Client: A methionine on one helix of the target, the cellobiose-specific IIA component of an Enterobacterales PTS system, offers a hydrophobic surface beside two glutamates. How does my nanobody meet it?

Target: MDVFIHISWRAQMFNETSYEELVMGLIVNAGQCKSCAFKALQEARKGNYPASSEQMEASKQAAKAAHAIQTRLIEYDEGEGKIPVHLIMVHAQDHLMTAMLAQELIQEMIALNFPDIR

Starting nanobody: QVQLQESGGGLVQPGGSLRLSCAASGFTFHKKSMYWVRQAPEKGLEWVSTIKGSGKTKYYKDSVKGRFTVSRDNAKNTLYLQMNSLKPEDAAQYYCATLDGEYRSELYRGQGTQVTVSS

Consultant: Binder Y35, W47 and L107 gather around that residue, target M24, while binder K61 pairs with target E21. Numbering is sequential along each chain. All structures and binding effects here are inferred by computation, not observed.

Client: Call the best design so far the parent. Does the CDR3 replacement L99->F leave binding intact?

Consultant: Yes, and predicted binding improves, so this variant becomes the parent. Both side chains rest on target I27, but the nanobody shifts: its V37 meets target V28 and its L45 backbone hydrogen-bonds to target N29, while its T50 leaves target E20. The larger ring may favor this seating.

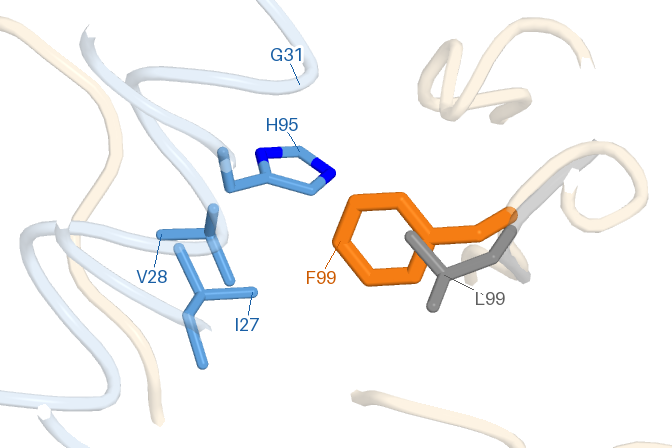
L99->F, old side chain gray and new orange, with target I27, V28, G31 and H95 in blue. Throughout, dashed lines are the polar contacts of just the one model drawn; a bond that most other predictions lack is treated as absent in the text.

Client: Is the interaction likely to be reinforced by S105->P in CDR3?

Consultant: No, it is predicted to be severely undermined. Serine lies against target H95; proline meets target H91 and keeps a backbone hydrogen bond to H95. The pose moves, bringing binder R104 near the similarly positive target K34, which may contribute.

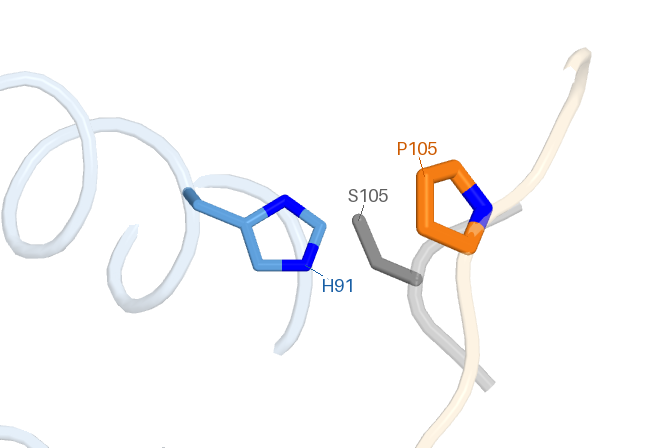
S105->P with target H91.

Client: With K52->R in CDR2 plus G101->F and S105->G in CDR3, would it lose grip?

Consultant: No, its modelled grip stays about the same. Binder R52 gains a salt bridge to target E20, F101 grazes target H91, and the G105 backbone bonds to target H91 and H95. Losing the binder's V37 contact and L45 hydrogen bond may offset this.

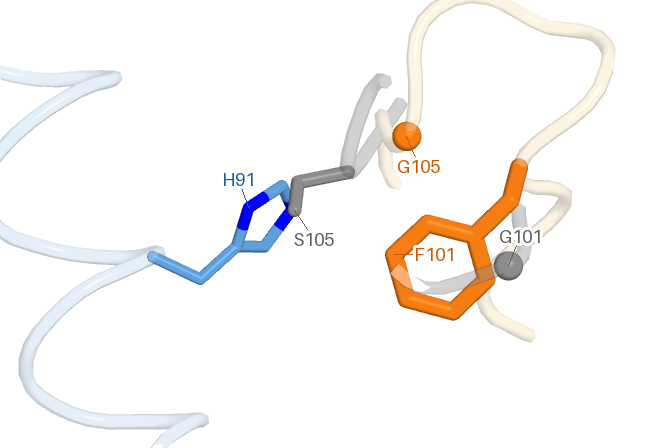
S105->G and G101->F with target H91.

Client: After R104->L in CDR3, how well does it bind?

Consultant: About as well as before, by prediction, so the parent stays. A backbone hydrogen bond to target K34 gives way to hydrophobic contact with target I27, apparently an even trade.

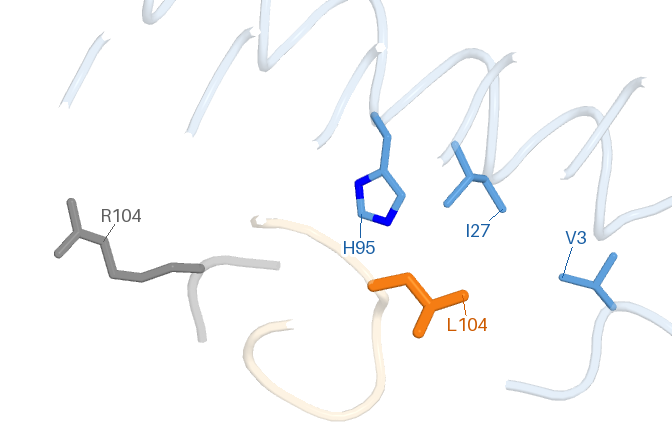
R104->L with target V3, I27 and H95.

Client: Does F99->M leave binding intact?

Consultant: No, it impairs predicted binding. Methionine reaches target I88 and H91 as well as I27, but the pose shifts, costing the binder its L45 hydrogen bond and W47's contact with target V28. A flexible chain may position the nanobody less well than a ring.

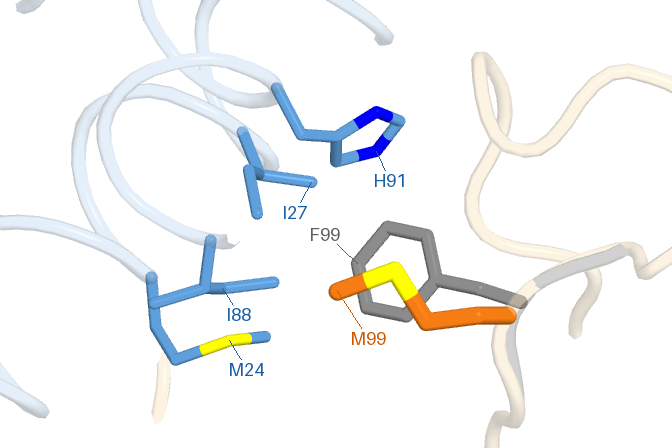
F99->M with target M24, I27, I88 and H91.

Client: Are K32->R in CDR1, F99->L and R104->G likely to reinforce the interaction?

Consultant: No, they are expected to undermine it. Binder position 32 has no stable contact either way, L99 touches target I27, I88 and H91, and G104 loses the bond to target K34. No single replacement can take the blame.

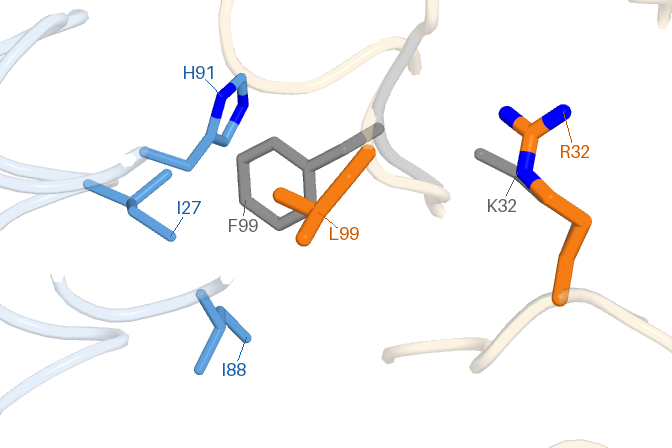
F99->L and K32->R with target I27, I88 and H91.

Client: If a variant combined F99->L, G101->F and S105->G, would it lose grip?

Consultant: No, its computed grip is about unchanged. Binder L99 keeps target I27, while the F101 ring and G105 backbone engage target H91, perhaps compensating for framework contacts lost as the pose moves.

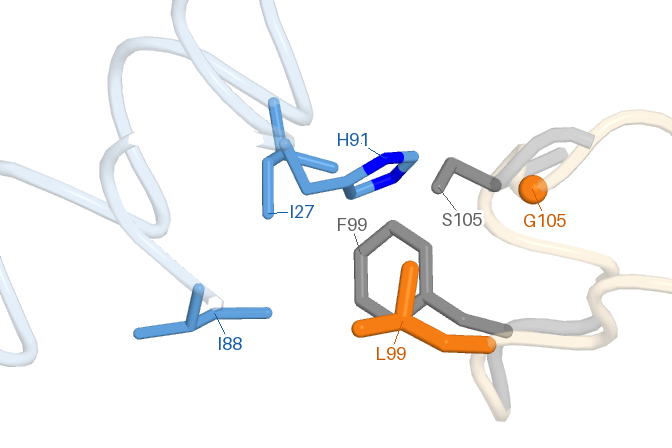
F99->L and S105->G with target I27, I88 and H91.

Client: How well does it bind after S105->Y?

Consultant: Less well, the predictions suggest. Tyrosine only brushes target H95, where serine sits snugly, and binder W47 leaves target V28. The ring may be too bulky for the parent's pose.

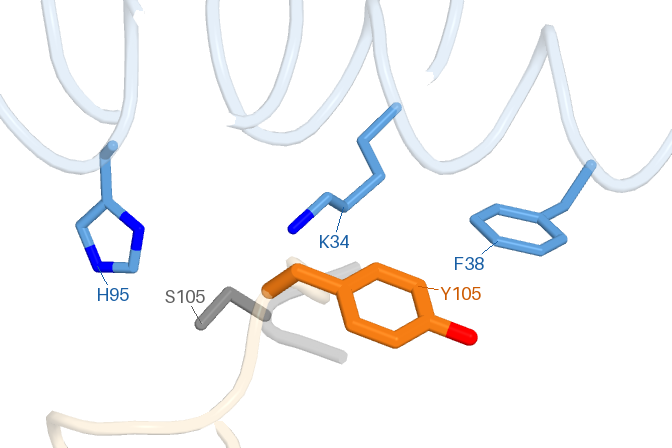
S105->Y with target K34, F38 and H95.

Client: Does S105->I preserve binding?

Consultant: No, predicted binding falls sharply. Isoleucine meets target H91 instead of H95, and the framework loses contacts with target V28 and Q32. As with proline, binder R104 approaches target K34, suggesting repulsion.

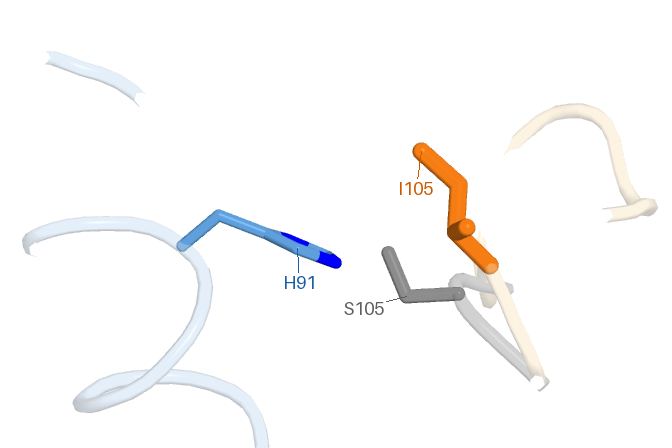
S105->I with target H91.

Client: Is S105->G alone likely to reinforce the interaction?

Consultant: No, it likely undermines the modelled interaction. Glycine's backbone bonds to target H91, but serine's contact with target H95 disappears. Both roughly neutral variants containing this glycine also carry binder F101, hinting at compensation, though that replacement is not isolated.

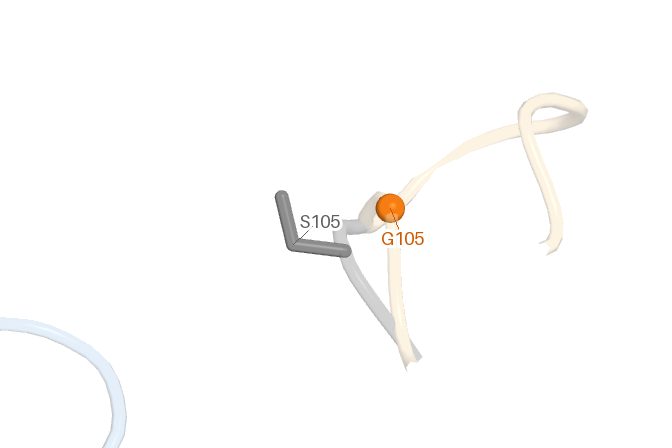
S105->G, with no target residue near enough to draw.

Client: If the CDR3 variant L107->F were made, would it lose grip?

Consultant: No, its predicted grip would tighten, and it becomes the parent. Leucine contacts target G31 and Q32, with backbone hydrogen bonds to G31 and S35. Phenylalanine gives up those bonds but spans target V28, G31 and Q32. Glycine has no side chain, so it plausibly leaves a hollow on the helix that suits a flat ring.

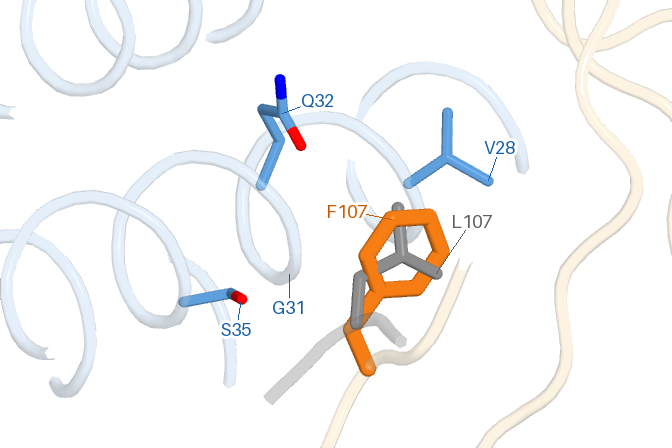
L107->F with target V28, G31, Q32 and S35.

Client: After F107->S, how well does it bind?

Consultant: Far less well, by prediction. Small, polar serine holds none of the ring's contacts with target V28, G31 and Q32, and binder D62 loses hydrogen bonds to target S18 and E21.

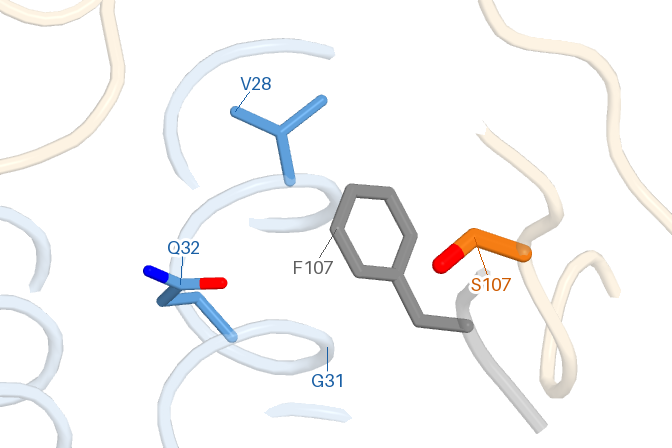
F107->S with target V28, G31 and Q32.

Client: Does Y35->I in CDR1 leave binding intact?

Consultant: Yes, computed binding is essentially untouched, and the parent stays. Tyrosine leans on target M24, whereas isoleucine only skims M24 and V28, so this ring seems dispensable.

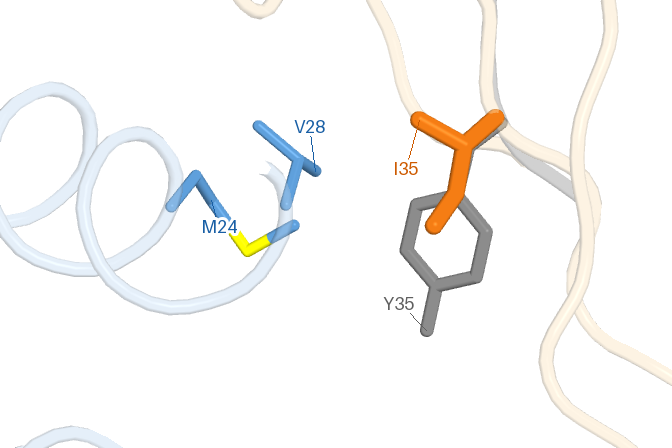
Y35->I with target M24 and V28.

Client: Is the interaction likely to be reinforced by S33->N and Y35->I in CDR1, with Y59->R in CDR2?

Consultant: Yes, reinforcement is predicted, and all three enter the parent. Binder Y59 contacts target H6, R10 and E20; arginine concentrates on E20, forming a salt bridge. Binder N33 makes no lasting contact and I35 grazes target V28. Charge pairing is a plausible explanation, but this variant does not isolate it.

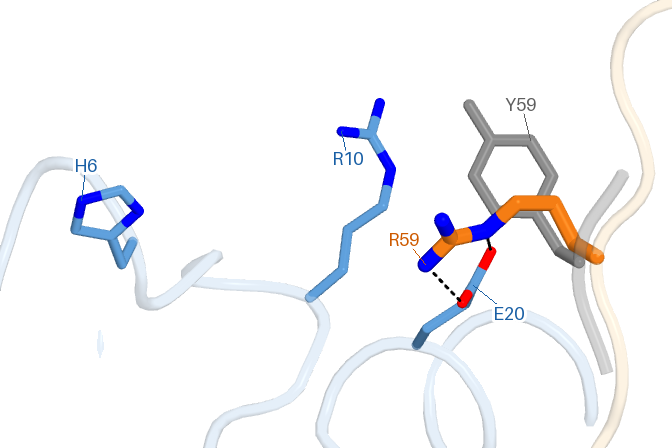
Y59->R with target H6, R10 and E20.

Client: Would this parent lose grip with F107->S?

Consultant: Yes, its grip is expected to loosen. The contacts with target V28, G31 and Q32 vanish again, and binder F99 slips off target H95.

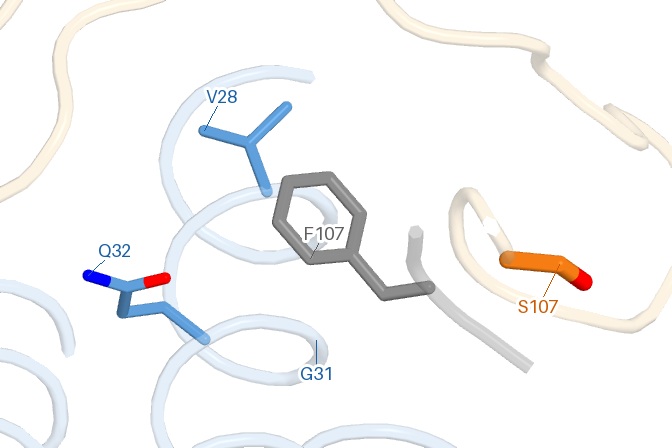
F107->S with target V28, G31 and Q32.

Client: After R104->Y, E106->D and F107->L, all in CDR3, how well does it bind?

Consultant: Probably less well, as modelled. Binder Y104 gains target M24, I27 and I88, and D106 forms a salt bridge with target K34. Binder L107 keeps target G31 and bonds to S35 through its backbone, but misses V28 and Q32. Losing the ring may outweigh the gains, consistent with the earlier single replacements there.

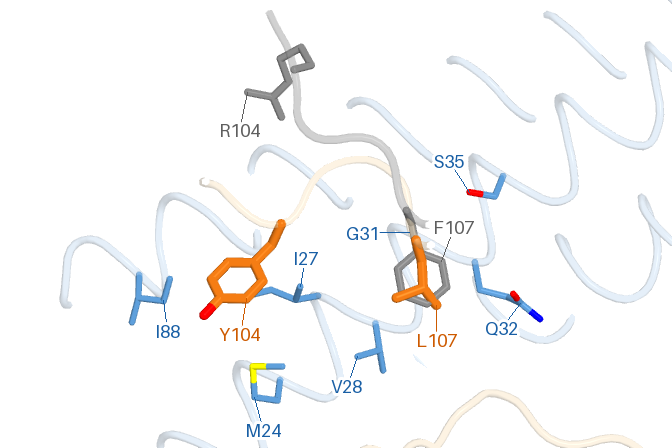
F107->L and R104->Y with target M24, I27, V28, G31, Q32, S35 and I88.

Client: Do I35->F, R59->G and S105->Q leave binding intact?

Consultant: Yes, predicted binding hardly changes, so the parent stays. The salt bridge to target E20 and a faint contact with target H95 go, while binder F35 meets target M24, W47 regains target V28, and D62 bonds to target S18. These may balance out, so the bridge does not appear essential.

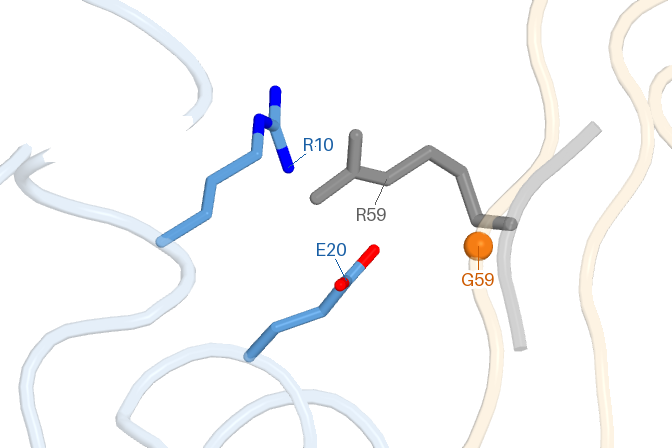
R59->G with target R10 and E20.

Client: Which design is best overall?

Consultant: The one carrying S33->N, Y35->I, Y59->R, L99->F and L107->F. It is predicted to bind far better than the start, with a confidently modelled interface.

Final nanobody: QVQLQESGGGLVQPGGSLRLSCAASGFTFHKKNMIWVRQAPEKGLEWVSTIKGSGKTKRYKDSVKGRFTVSRDNAKNTLYLQMNSLKPEDAAQYYCATFDGEYRSEFYRGQGTQVTVSS

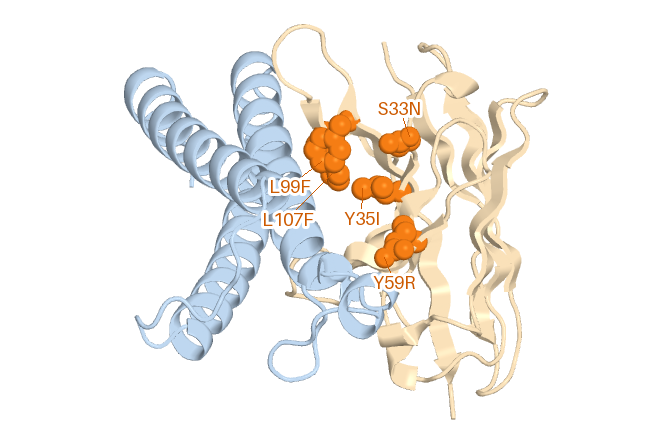
The final complex, target pale blue and binder pale orange, with side chains that differ from the start as orange spheres.

Client: What does this target want from a binder?

Consultant: The predictions favor two phenylalanines in CDR3: F99 against target I27 and H95, and F107 across target V28, G31 and Q32. The framework carries much of the rest, with hydrophobic V37, L45 and W47 covering target V28 and M24, K61 pairing with target E21, and R109 hydrogen-bonding to target Q32. A positive side chain at binder position 59 suits target E20, on less direct evidence, while binder position 35 seems tolerant.

Avoid swapping either ring for leucine, F99 for methionine, or F107 for serine. Keep serine at binder position 105, where proline, isoleucine, tyrosine and glycine each weaken predicted binding on their own. Extra contacts from one loop residue are no guarantee of improvement, especially when they come with lost framework contacts around target V28.